Mutating a minibinder against Chlorella SUMO

The target is the small ubiquitin-related modifier (SUMO) from Chlorella.

Target sequence: MAENDNRNVEDGAPITIKDGNEISFRVKPKTPFQKIFNAYYQKTQQDQNLLKFLFDGQRVRPEETPADLQMEEGDSIDAMINQMGGC

Starting binder: LKLKLKRRRGPPEFFLLLPVPYRSRDGRTRYRFRQQIYIPNDDEEDEEEMLRRAYRDVRRTERILRRNPELLREYRRRMKRLPPGPGYYFFLQ

All structures and binding outcomes here are computed predictions, with none measured at the bench.

We begin with P to G at binder position 12, and predicted engagement with the target fades. Neither residue makes a steady contact from this loop, though binder R34 loses its hydrogen bond to the backbone of target N21. Glycine may loosen a loop that proline held in shape, but the contacts offer no direct explanation. The starting design remains the incumbent.

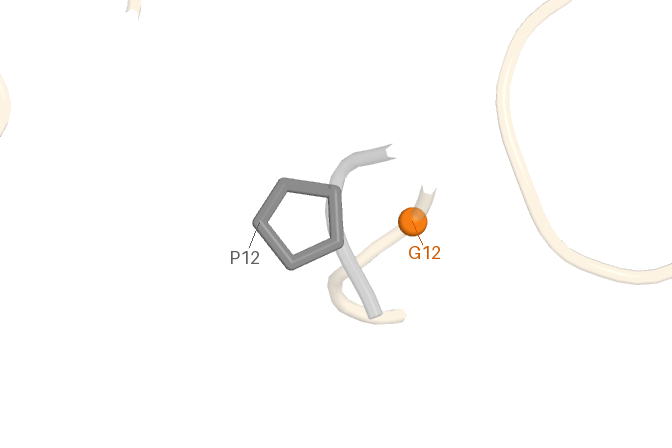
P to G at binder position 12, with no target residue close enough to draw; close-ups show the old side chain in gray, the new in orange and target residues in blue. Only one of the repeated predictions is pictured each time, with dashes for its possible hydrogen bonds; only those that persist from model to model count as bonds in the text.

Next comes I to Y at position 37, which seems to hurt predicted binding badly. I37 sits in the binder's third strand, making backbone hydrogen bonds to target S24 and R26 while its side chain lies against target F25 and K43. With tyrosine, the complex cannot be placed reliably. I suspect the ring is too bulky for that space.

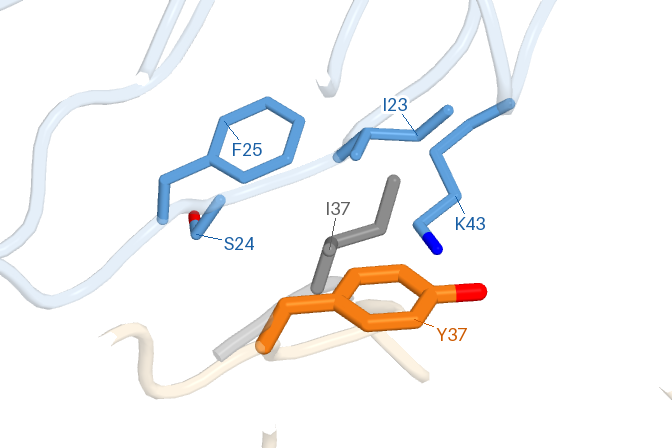
I to Y at position 37, with target I23, S24, F25 and K43.

After I to S at position 37, the binder is expected to bind far more loosely. Again there is no trustworthy arrangement to inspect. Serine is small and polar, and would leave much of target F25 uncovered. Taken with tyrosine, this suggests the site needs a hydrophobic side chain of about isoleucine's size.

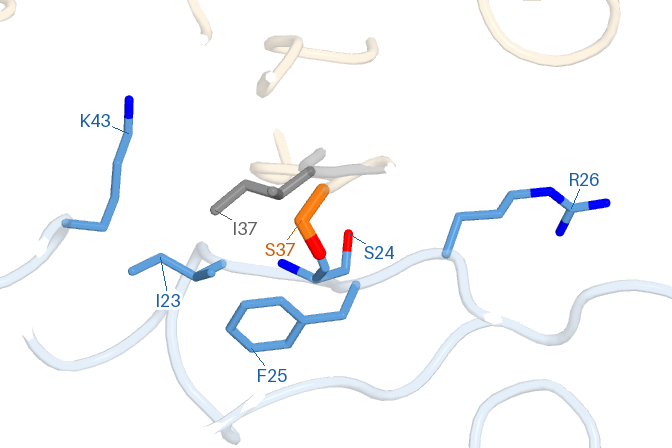
I to S at position 37, overlaid on the earlier pose, with target I23, S24, F25, R26 and K43.

With D to N at position 46, the variant is predicted to bind less strongly. D46, in the binder's first helix, forms a salt bridge with target K28. Asparagine still rests against that lysine but cannot pair with its charge. Since the shape hardly changes, the negative charge is probably what counts.

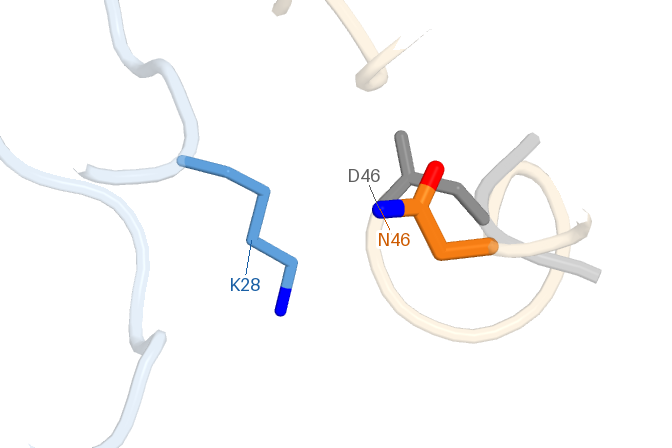
D to N at position 46, with target K28.

The following step is Y to E at position 38, and modelled engagement weakens. Both residues lie against target R26 from the binder's third strand, but glutamate forms no salt bridge with it. Binder D57 gains one, while binder M50 loses contact with target P14 and R26. The broad aromatic ring may support the packing around this arginine better than an acid does.

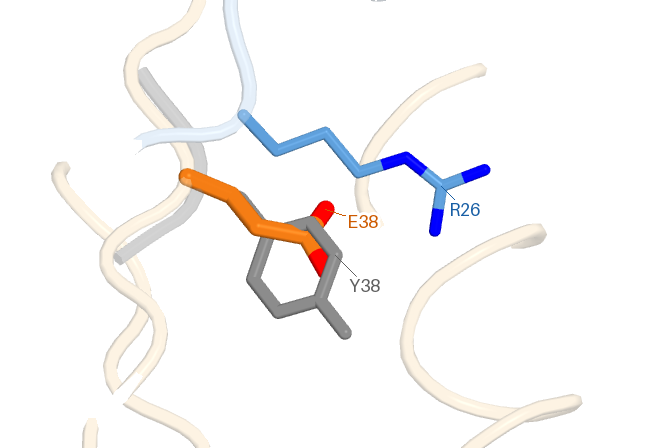
Y to E at position 38, with target R26.

Changing F to R at position 15 looks very damaging to predicted binding. F15, in the binder's second strand, leans on target K43, whose long hydrocarbon stem suits an aromatic ring. The variant has no dependable docking, but a plausible reading is that arginine gives up this packing and brings two positive charges together.

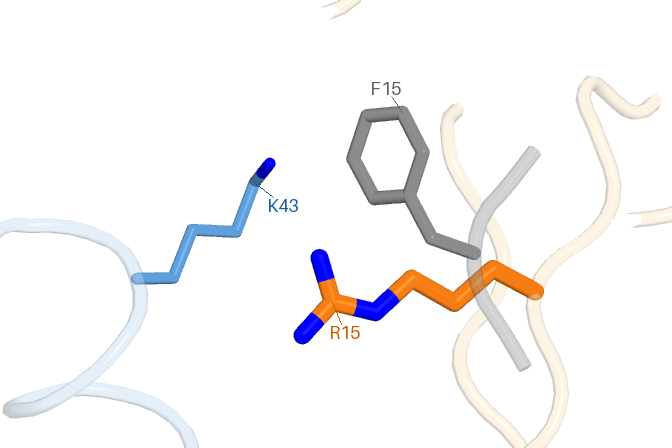
F to R at position 15, with target K43.

After Q to R at position 36, the modelled binder holds on much more loosely. Binder Q36 hydrogen-bonds to target S24 from the middle of the paired strand. With arginine, the structure is too uncertain to read. The longer, positive side chain may disrupt that bond and be repelled by nearby target R26.

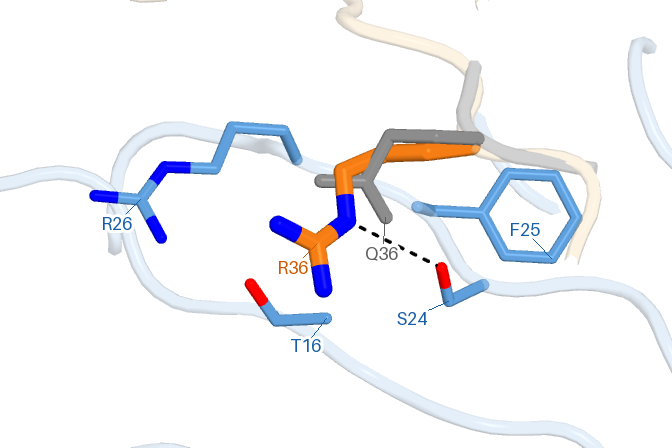
Q to R at position 36, with target T16, S24, F25 and R26.

Two mutations now come together, Q to R at position 35 and P to N at position 83, and the variant is predicted to bind far less strongly. Binder Q35 pairs its backbone with target E22 and S24 and packs against target I23, whereas loop residue P83 only grazes target K43. No reliable complex emerges. Position 35 is the more obvious suspect, but the two effects cannot be separated.

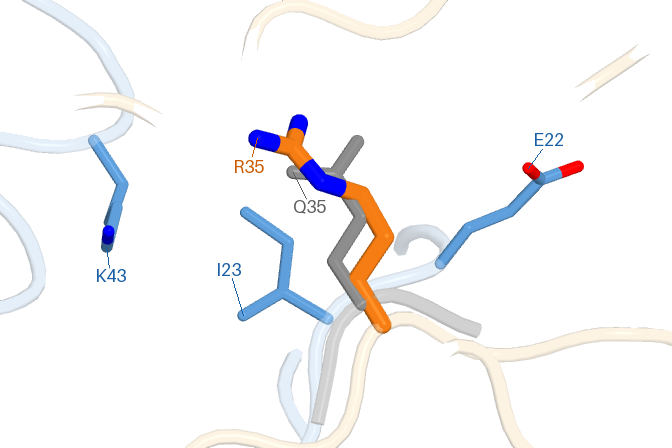
Q to R at position 35, with target E22, I23 and K43.

With R to K at position 78, predicted engagement falls. R78 reaches from the binder's second helix to form a salt bridge with target E22, and lysine makes no lasting contact. Charge alone appears insufficient, perhaps because the bridge needs arginine's extra reach and broad guanidinium group.

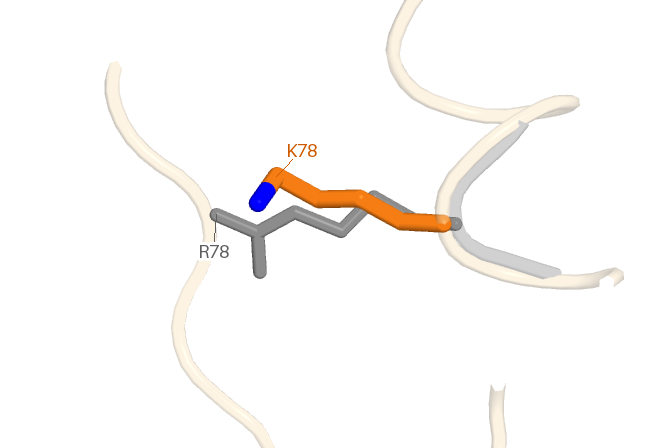
R to K at position 78, with the old binder overlaid on the new pose and no target residue close enough to draw.

Swapping D to E at position 42 appears to hurt computed binding. From a binder loop, D42 forms a salt bridge with target K35, which glutamate only brushes. The bridge from binder R78 to target E22 also disappears. One extra methylene seems enough to misplace the carboxylate.

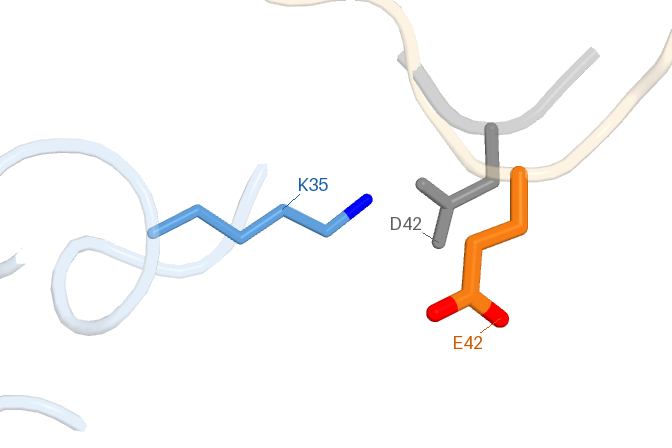
D to E at position 42, with target K35.

After Q to H at position 35 together with I to A at position 37, the binder is expected to bind much more loosely. Both lie in the strand that pairs with the target, and the variant has no well-defined placement. Alanine would remove most of the packing against target F25, in keeping with the serine result, but histidine's share of the loss is unknown.

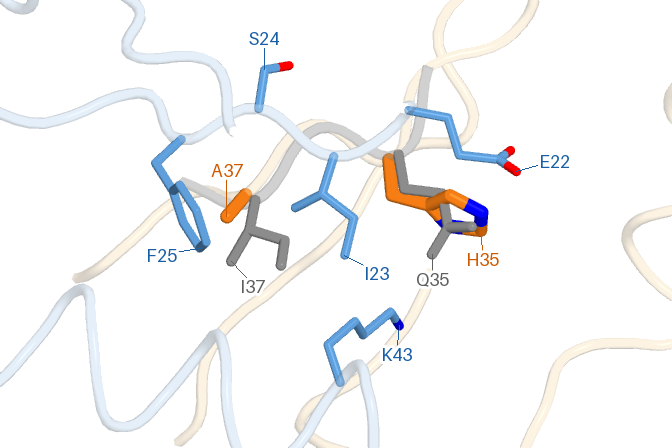
Q to H at position 35 and I to A at position 37, overlaid on the earlier pose, with target E22, I23, S24, F25 and K43.

The variant with P to F at position 84 is modelled as binding less strongly. Neither side chain settles on the target from this binder loop. Elsewhere, binder R34 loses its contacts with target K18 and N21, although it gains one with S24. Any effect is presumably indirect, and the added ring finds no steady partner.

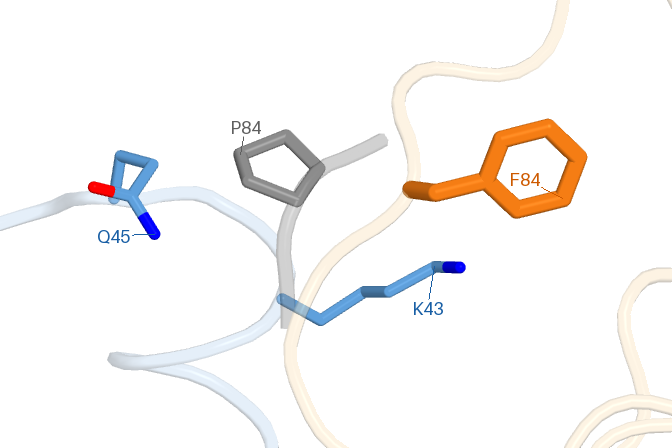
P to F at position 84, with target K43 and Q45.

For Q to N at position 35, predicted engagement declines. Asparagine keeps the backbone pairing with target E22 and S24 and the packing on I23, and even adds a hydrogen bond to the E22 backbone. However, binder F15 loses contact with target K43. The shorter side chain may unsettle the neighboring packing, at a cost the new bond does not repay.

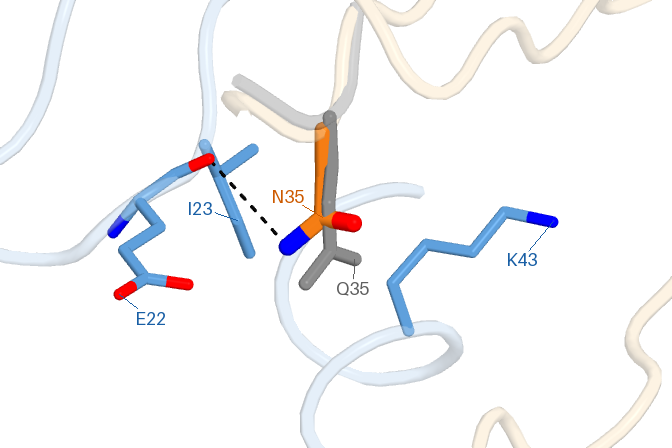
Q to N at position 35, with target E22, I23 and K43.

Then comes E to N at position 13, which seems to help predicted binding. This binder loop residue only skims target A39, before and after. The mutation removes a negative charge at the edge of the interface, but the contacts do not show why that should help. The variant becomes the incumbent, and N13 is carried forward.

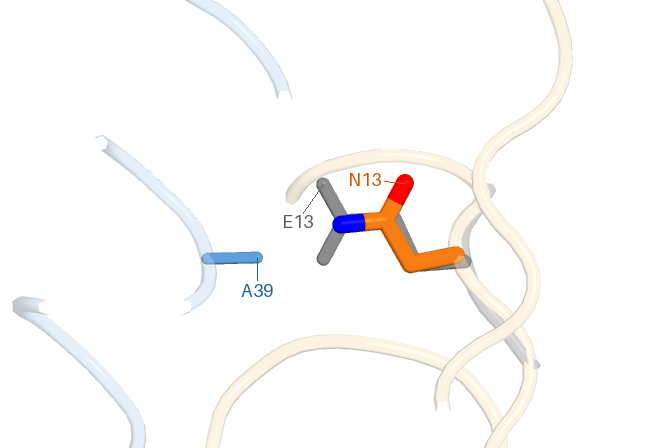
E to N at position 13, with target A39.

After L to E at position 51 and K to R at position 80, the binder is predicted to bind tighter. The positions lie in its first and second helices, and neither has a steady target contact in either form. The one change at the interface is a lost hydrogen bond from the binder's P40 backbone to target K35, which hardly explains a gain. Neither mutation can be credited alone, and both join the incumbent.

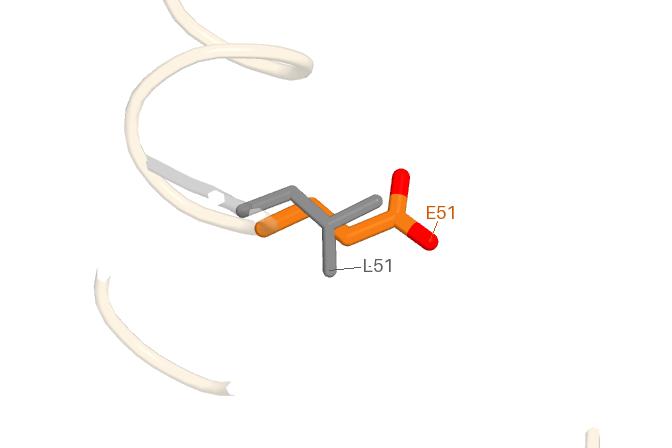
L to E at position 51, with no target residue close enough to draw.

With G to I at position 85 and P to K at position 86, the variant is expected to bind about as strongly as the incumbent. In this binder loop, I85 picks up a glancing contact with target K43, while K86 only grazes target Q42, where proline had packed. Binder P11 now packs on Q42 instead. These small exchanges may cancel, and neither mutation is kept.

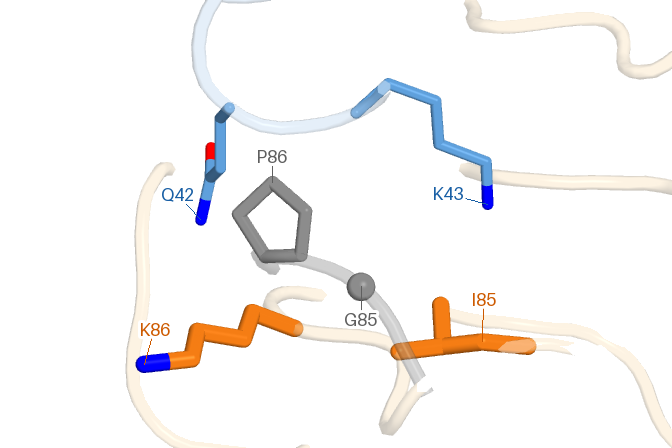
G to I at position 85 and P to K at position 86, with target Q42 and K43.

With R to D at position 53, modelled engagement intensifies. R53, in the binder's first helix, packed on target P14 but put a positive charge next to target R26. Aspartate gives up the packing and forms a salt bridge with R26, and binder Q36 now lies against that arginine too. Turning repulsion into attraction is the likely source of the gain, and D53 joins the incumbent.

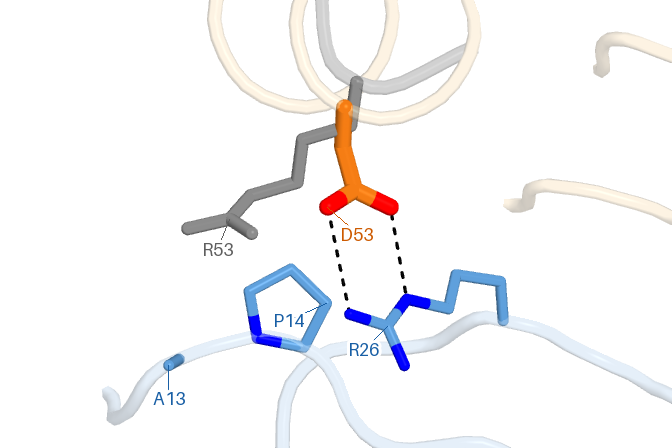
R to D at position 53, with target A13, P14 and R26.

Pairing L to K at position 3 with M to L at position 50 looks to hurt predicted binding severely. Position 3, in the binder's first strand, has no steady target contact either way. M50, in its first helix, spans target P14, R26 and V27, whereas leucine misses V27, and binder Q35 also loses target I23. Leucine may lack methionine's reach, but K3 could equally disturb the binder's fold. Neither is kept.

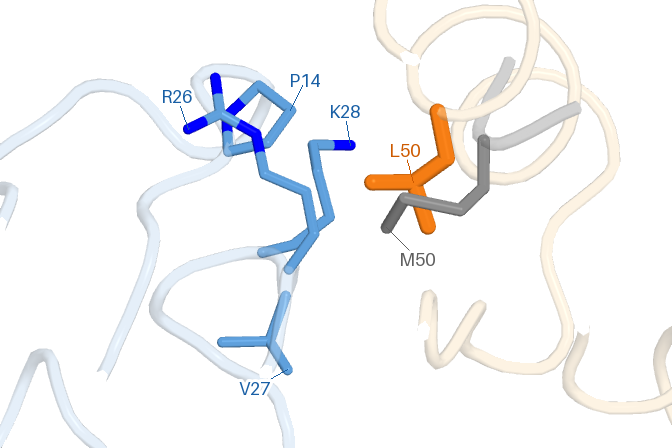
M to L at position 50, with target P14, R26, V27 and K28.

The best design overall therefore carries E to N at position 13, L to E at position 51, R to D at position 53 and K to R at position 80. It is predicted to bind far better than the starting design, with a confidently modelled interface.

Final binder: LKLKLKRRRGPPNFFLLLPVPYRSRDGRTRYRFRQQIYIPNDDEEDEEEMERDAYRDVRRTERILRRNPELLREYRRRMRRLPPGPGYYFFLQ

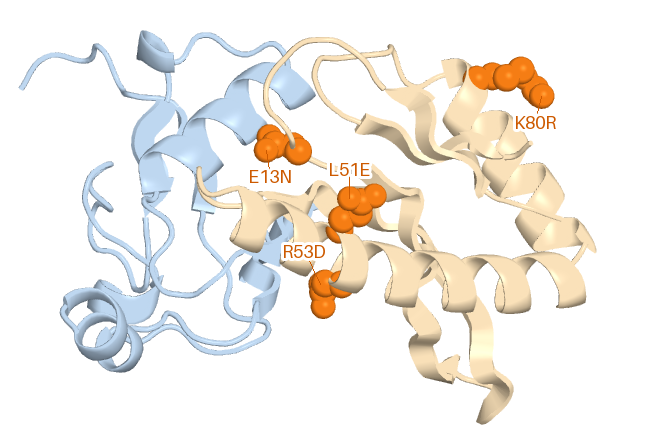
The final complex, with the target in pale blue, the binder in pale orange and the side chains that differ from the start as orange spheres.

For this target, the predictions favor a binder strand, here residues 34 to 39, that pairs backbone to backbone with target E22, S24 and R26. Along that strand they favor glutamine at 35 and 36, isoleucine at 37 against target F25, and tyrosine at 38 against target R26. Binder R34 and I39 make extensive contacts at either end, though neither was varied. Beside the strand, the model prefers phenylalanine at binder position 15 against target K43. Methionine at binder position 50 is worth retaining, although it was only changed as part of a pair.

Around this core, the predictions favor opposite charges at the right reach: binder D42 for target K35, binder D46 and the unvaried E49 for target K28, binder D53 for target R26, and binder R78 for target E22. They argue against positive side chains near target R26 or K43, and against the bulkier or smaller replacements tried for binder I37. Even conservative swaps at the salt bridges call for caution, since D to N, D to E and R to K each cost a bridge and lowered predicted binding.